Engineer: The target is a DUF721 domain-containing protein: MFTRIGSILKTTPGGRRNSGSFLALQVRQAAKGILDKILNDYPEDFAKKVKVKTFKGGVLTVVAPQLMSAELHMRSSGLKKDINKVLGNKLVNGIRFKSS

The starting minibinder is: SEIEKMIRRIKRRLHKVLYMVEKIGDPKLILMAAKVLQEWFDIKEEHEKKGVSKRKVEKLAKKLKRLEKAVKKAEKKMS

Here is the predicted structure of the unmutated complex.
């Protein structure tokens, strides 16, 4: 068994993880990185209201103002592809947009 | 360049109207605004990669003008 790195990474590939919280965090961080590029072209007051809320059952949930939710929904296929490319795996199967 | 200035000016105009669209909350206006914004993103990306014609940017400006008029009418009714 490897040292401290091995103990920090106690999850195995394909093994059980507690609630999948580590995976959900990775997906949400990748999503935030992709979204930030788009949000740079929105007014700051709108951009700050965008939250990557949850990732569960292959579905990423994003909360945003009503107009932003509509525009982001129109590009959701491209967003999904970009997020999965950053992750190196097809982990995101759908994106749900909720109005804040 | 002149085209880049036009793209930035459209963005500034669009941002001003977005606040009113969100406040009004009319689904028809929201859809109009989302489409104009999506086209703006498409034009920005195309220009960064290979350039866009002035005519294409002018067409977007006309769509923005229609949105601005629709928003002003809706804002007047809210008063």
């Amino acid at each position: 068994m490897f040292t401290r790195i091995g103990s920090i990474l106690k999850t195995t590939p394909g093994g059980r993880r507690n609630s999948g919280s580590f995976l959900a965090l990775q997906v949400r961080q990748a999503a935030k990185g992709i979204l930030d590029k788009i949000l740079n072209d929105y007014p700051e007051d709108f951009a700050k209201k965008v939250k990557v809320k949850t990732f569960k059952g292959g579905v990423l949930t994003v909360v945003a103002p009503q107009l932003m939710s509509a525009e982001l929904h129109m590009r959701s296929s491209g967003l999904k592809k970009d997020i999965n490319k950053v992750l190196g795996n097809k982990l995101v199967n759908g994106i749900r947009f909720k109005s804040s | 360049s002149e085209i880049e200035k036009m793209i930035r000016r459209i963005k500034r105009r669009l941002h001003k109207v977005l606040y009113m669209v969100e406040k009004i909350g009319d689904p028809k206006l929201i859809l109009m605004a989302a489409k104009v914004l999506q086209e703006w993103f498409d034009i920005k990306e195309e220009h960064e990669k290979k350039g866009v014609s002035k005519r294409k940017v002018e067409k977007l400006a006309k769509k923005l003008k229609r949105l601005e008029k629709a928003v002003k009418k809706a804002e007047k009714k809210m008063s």

Analyst: Every structure and binding outcome here is predicted, and none is measured.

Engineer: The first round puts serine in place of the binder's Glu22, which touches target Phe46, Pro65 and Gln66 and hydrogen-bonds to the backbone of Gln66 and Leu67. Does that help or harm binding?

Analyst: It harms predicted binding greatly. Serine keeps only Phe46, which binder Leu18 now also touches. Losing the backbone bonds probably loosens this end of helix 1.

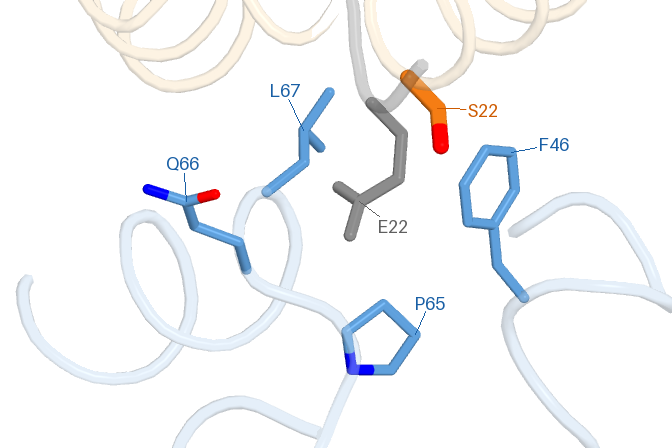
Serine (orange) in place of Glu22 (gray), with target Phe46, Pro65, Gln66 and Leu67 (blue). Here and below, any dashes link polar atoms that lie close in one sampled model; a bond that most other predictions lack is treated as absent in the text.

Engineer: What happens with tyrosine in place of that same Glu22?

Analyst: Predicted binding decreases sharply. Tyrosine reaches target Tyr42, Phe46, Leu67 and Met68 but makes neither backbone bond, and binder Leu18, Val21 and Ile30 lose contacts. The ring apparently cannot replace glutamate's polar anchoring.

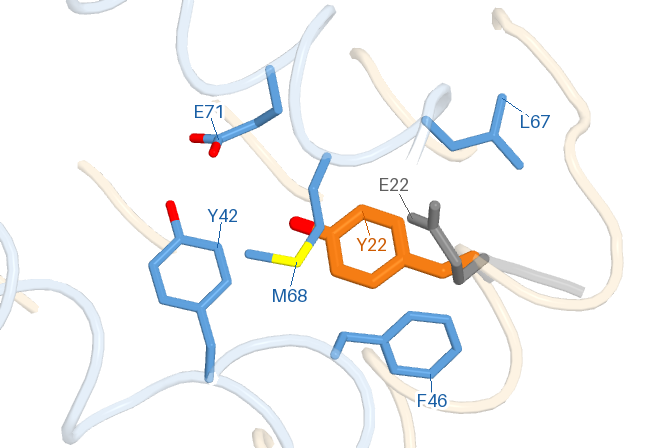
Tyrosine in place of Glu22, the old binder overlaid on the new pose, with target Tyr42, Phe46, Leu67 and Met68.

Engineer: On binder helix 2, Ala33 touches target Leu67 and Trp40 touches target Asp41. With glycine in place of Ala33 and phenylalanine in place of Trp40, how well does it bind?

Analyst: Much less well, the prediction says. Glycine only grazes Leu67, phenylalanine finds no lasting partner, and binder Phe41 loses target Ile38. Either smaller residue could be responsible.

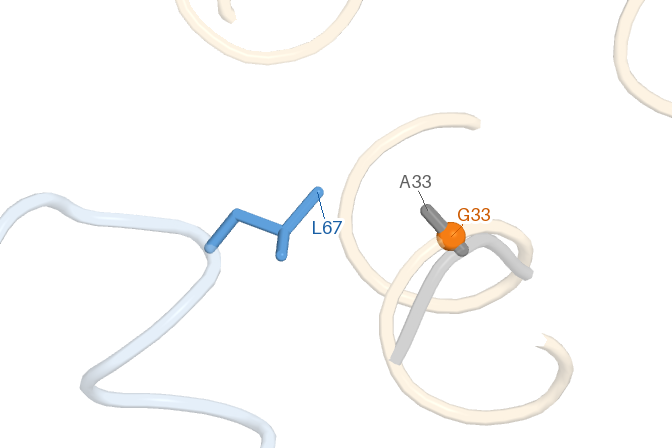
Glycine in place of Ala33, with target Leu67.

Engineer: Would tryptophan in place of the binder's Val21, which rests against target Leu67, improve on the starting design?

Analyst: Yes, a predicted improvement, and it becomes the reference for subsequent mutations. Tryptophan keeps Leu67. Binder Leu18 gains target Tyr42 and Phe46, and binder Tyr19 hydrogen-bonds to target Asp45, although Glu22 lets go of target Pro65 and Gln66. The larger ring may reseat helix 1.

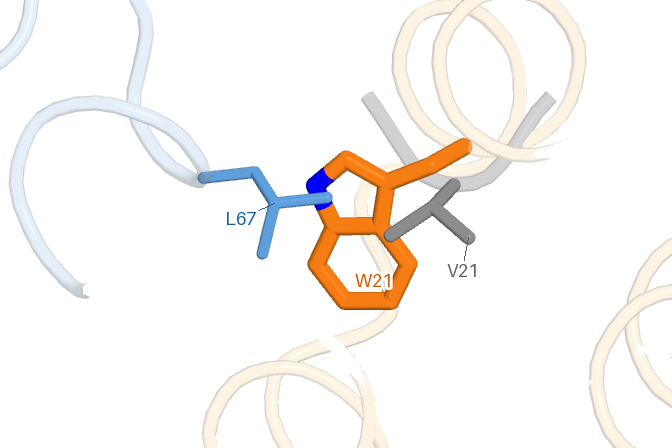
Tryptophan in place of Val21, with target Leu67.

Engineer: Binder Lys35 touches target Met74, while Phe41 sits among target Ile38, Asp41, Tyr42, Glu71 and Arg75. Gain, loss or no change from arginine in place of Lys35 and histidine in place of Phe41?

Analyst: A large predicted loss. Arginine keeps Met74. Histidine hydrogen-bonds to Glu71 but loses Ile38 and Arg75, the latter now pairing with binder Asp42. Reduced nonpolar packing is plausible, though neither mutation is isolated.

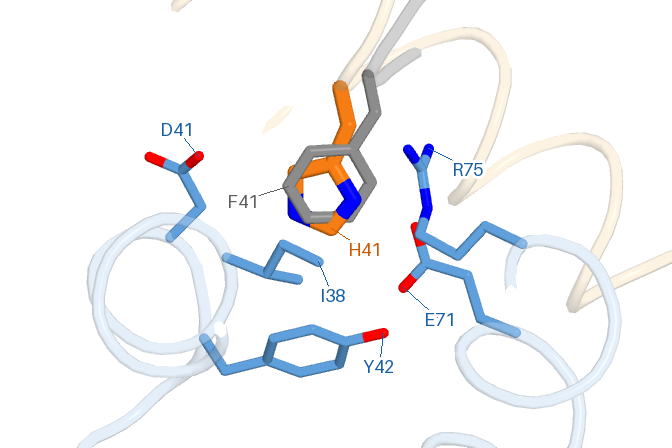
Histidine in place of Phe41, with target Ile38, Asp41, Tyr42, Glu71 and Arg75.

Engineer: Binder His15 hydrogen-bonds to target Asp41's backbone and touches Tyr42 and Pro43. Binder Ala34 meets target Ala70 and Glu71. Does tryptophan in place of His15, with glutamine in place of Ala34, help or harm?

Analyst: It harms predicted binding severely. No reliable bound arrangement emerges. Crowding at either site, or losing histidine's hydrogen bond, could explain it.

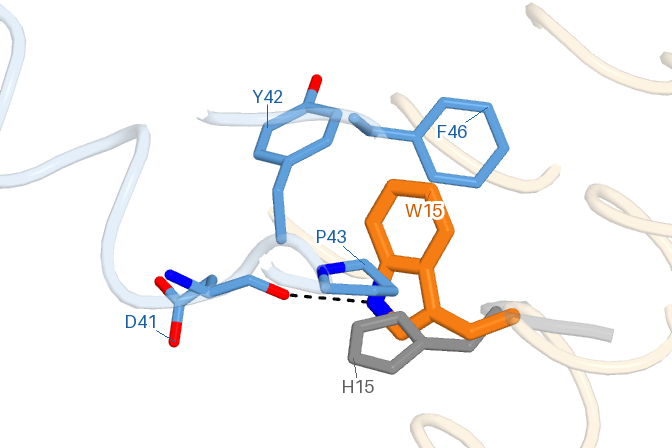
Tryptophan in place of His15, with target Asp41, Tyr42, Pro43 and Phe46.

Engineer: Suppose the only mutation is phenylalanine in place of Trp40, which leans on target Asp41. What happens?

Analyst: Computed binding falls steeply. Phenylalanine still touches Asp41, and binder Leu37 gains target Glu71, so the contacts don't explain the drop.

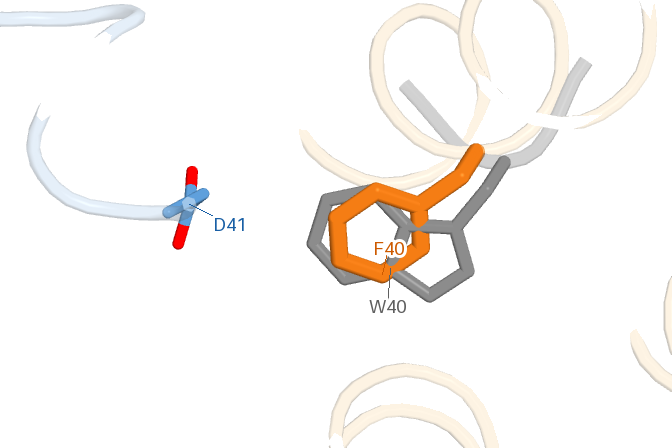
Phenylalanine in place of Trp40, with target Asp41.

Engineer: Binder Leu18 nestles among target Tyr42, Pro43, Phe46 and Leu67. How well does the design bind with asparagine in place of Leu18?

Analyst: Far less well than the reference, by prediction, and its placement becomes uncertain. A polar amide probably suits this greasy patch poorly, shedding water without finding hydrogen-bond partners.

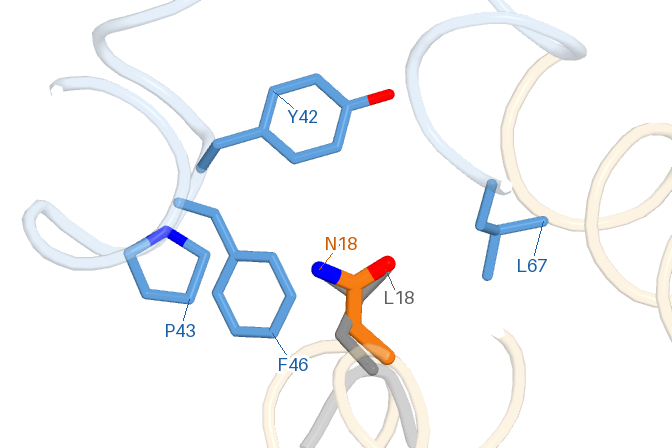
Asparagine in place of Leu18, overlaid on the earlier pose, with target Tyr42, Pro43, Phe46 and Leu67.

Engineer: Take methionine in place of that Leu18, plus serine in place of binder Gln38, which touches target Met74. Would that improve on the reference?

Analyst: Yes, predicted binding improves, and both mutations join Trp21 in the reference. Methionine keeps leucine's partners and adds target Met68, while serine retains Met74. The longer, flexible chain may fill the patch better, but either mutation could deserve the credit.

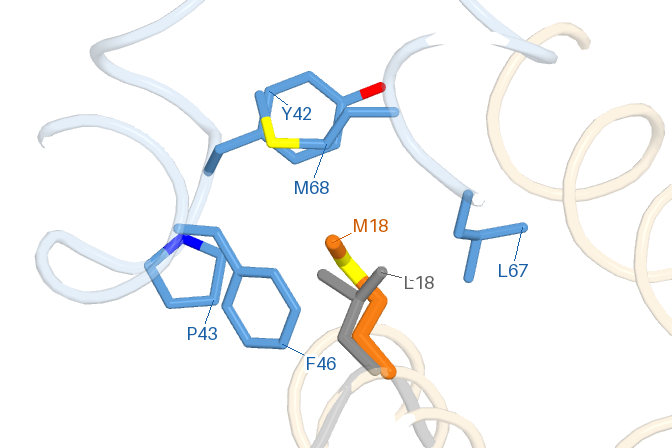
Methionine in place of Leu18, with target Tyr42, Pro43, Phe46, Leu67 and Met68.

Engineer: Gain, loss or no change from serine in place of the binder's Phe41, which spans target Ile38, Asp41, Tyr42, Glu71 and Arg75?

Analyst: A large computed loss. Serine merely brushes Arg75, and new contacts from binder Ile30 and Ser38 don't compensate. The site seems to need a large nonpolar ring bridging the target's helices.

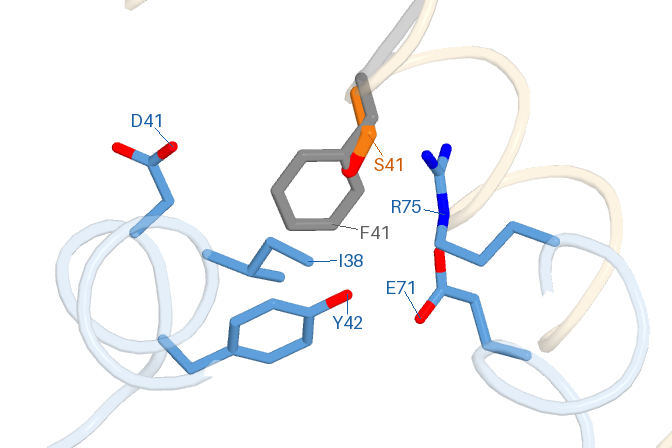
Serine in place of Phe41, with target Ile38, Asp41, Tyr42, Glu71 and Arg75.

Engineer: Binder Lys11 lies against target Asp41 and forms a salt bridge with it. Does asparagine in place of Lys11 help or harm?

Analyst: It harms modelled binding badly, leaving no dependable pose. Asparagine is short and neutral, so the missing charge pair is the likely cause.

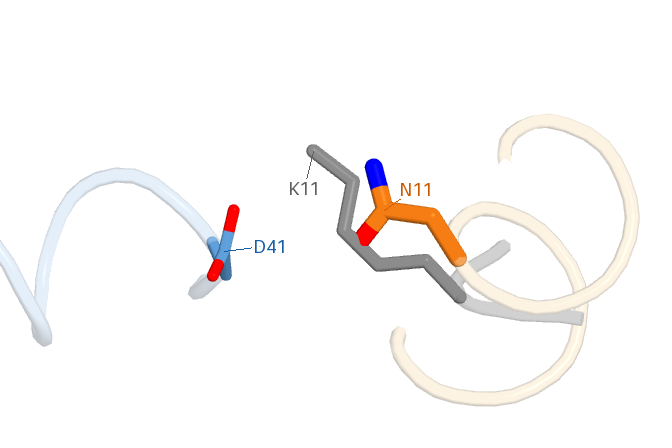
Asparagine in place of Lys11, with target Asp41.

Engineer: Binder His15 still meets target Asp41, Tyr42 and Pro43, and Ala34 meets target Ala70 and Glu71. What happens with asparagine in place of His15 and tryptophan in place of Ala34?

Analyst: Expected binding decreases greatly, and the binder cannot be placed with confidence. Asparagine may not reproduce histidine's fit, or tryptophan may overfill alanine's space. This round cannot separate them.

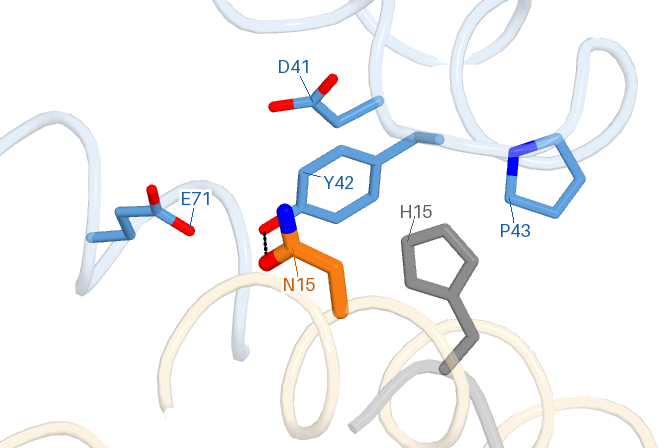
Asparagine in place of His15, with target Asp41, Tyr42, Pro43 and Glu71.

Engineer: With just glycine in place of that Ala34, how well does it bind?

Analyst: Much less well, as predicted here. Glycine only skims target Leu67 and Glu71. Despite new polar contacts elsewhere, binder Ala33 and Leu37 lose Leu67, and Lys35 loses target Met74. Alanine's methyl probably supplies a snug fit, and glycine may also loosen the helix.

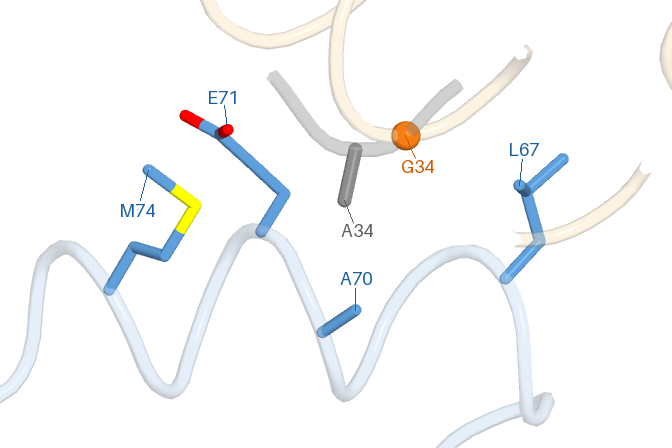
Glycine in place of Ala34, with target Leu67, Ala70, Glu71 and Met74.

Engineer: Binder Trp40 touches target Asp41, and Phe41 reaches from target Ile38 to Arg75. Would phenylalanine in place of Trp40, with histidine in place of Phe41, improve on the reference?

Analyst: No, a predicted setback. Phenylalanine keeps Asp41. Histidine touches target Ile38, Asp41 and Tyr42 and hydrogen-bonds to Glu71, but loses Arg75. Binder Ser38 and Asp42 make polar contacts with that arginine, perhaps cushioning the loss of nonpolar surface.

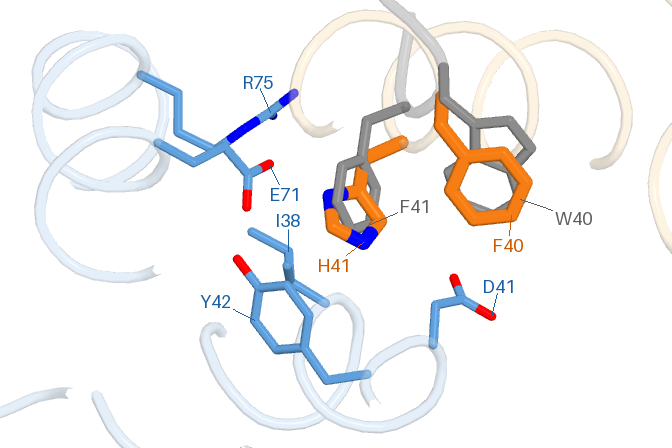
Phenylalanine in place of Trp40 and histidine in place of Phe41, with target Ile38, Asp41, Tyr42, Glu71 and Arg75.

Engineer: Binder Leu37 lies against target Tyr42 and Leu67. Gain, loss or no change from glutamate in place of Leu37?

Analyst: A heavy predicted loss, with no trustworthy pose. Burying a negative charge against those largely nonpolar side chains is probably costly.

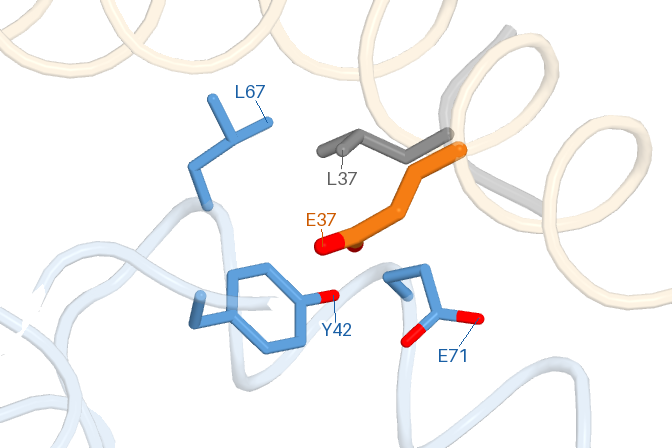
Glutamate in place of Leu37, overlaid on the earlier pose, with target Tyr42, Leu67 and Glu71.

Engineer: Binder Tyr19 touches target Pro43, Asp45 and Phe46, hydrogen-bonding to Asp45. Does leucine in place of Tyr19 help or harm?

Analyst: It harms predicted binding greatly. Leucine retains only Phe46, probably because it lacks tyrosine's reach and hydroxyl.

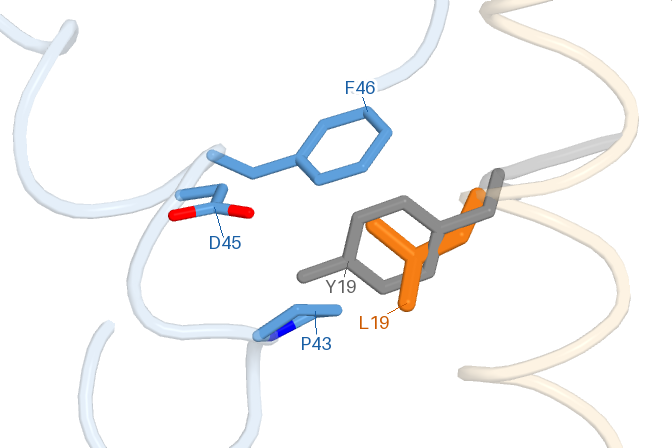
Leucine in place of Tyr19, with target Pro43, Asp45 and Phe46.

Engineer: Which design is best overall?

Analyst: The one with methionine in place of Leu18, tryptophan in place of Val21 and serine in place of Gln38. Its predicted binding is far better than the starting design's, with a confidently modelled interface: SEIEKMIRRIKRRLHKVMYMWEKIGDPKLILMAAKVLSEWFDIKEEHEKKGVSKRKVEKLAKKLKRLEKAVKKAEKKMS

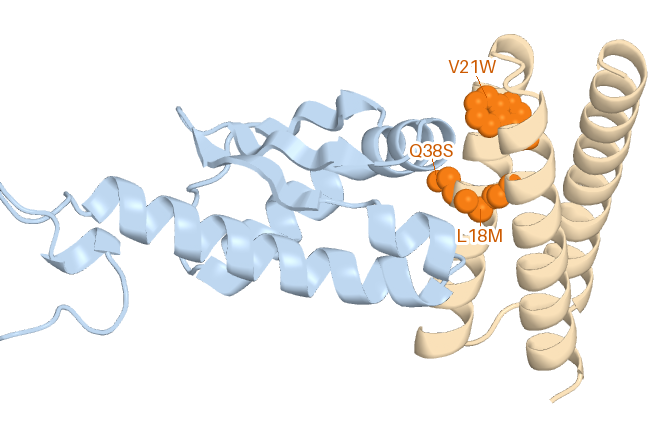
The final complex, target pale blue and binder pale orange, with side chains that differ from the start as orange spheres.

Engineer: What does this target want from a binder?

Analyst: The predictions favor nonpolar cover over target Tyr42, Phe46, Leu67 and Met68, supplied by binder Met18 and Leu37, with Phe41 bridging the target's helices. They favor small alanines at binder positions 33 and 34, with the clearer evidence at 34, and tryptophans at 21 and 40. In the final design Trp21 rests on target Gln66, and Ser38 suffices beside target Met74.

Around that core, they favor binder Lys11 and Lys44 pairing with target Asp41, His15 bonding to its backbone, and Tyr19 reaching target Asp45, though Lys44 is untested and His15 never changes alone. Binder Glu22 beats serine and tyrosine in the starting design, yet ends up touching only target Phe46.

They disfavor polar residues at binder positions 18, 37 and 41, removing Lys11's charge, shrinking the aromatics at 19 and 40, and putting glycine, or possibly anything bulky, at 34.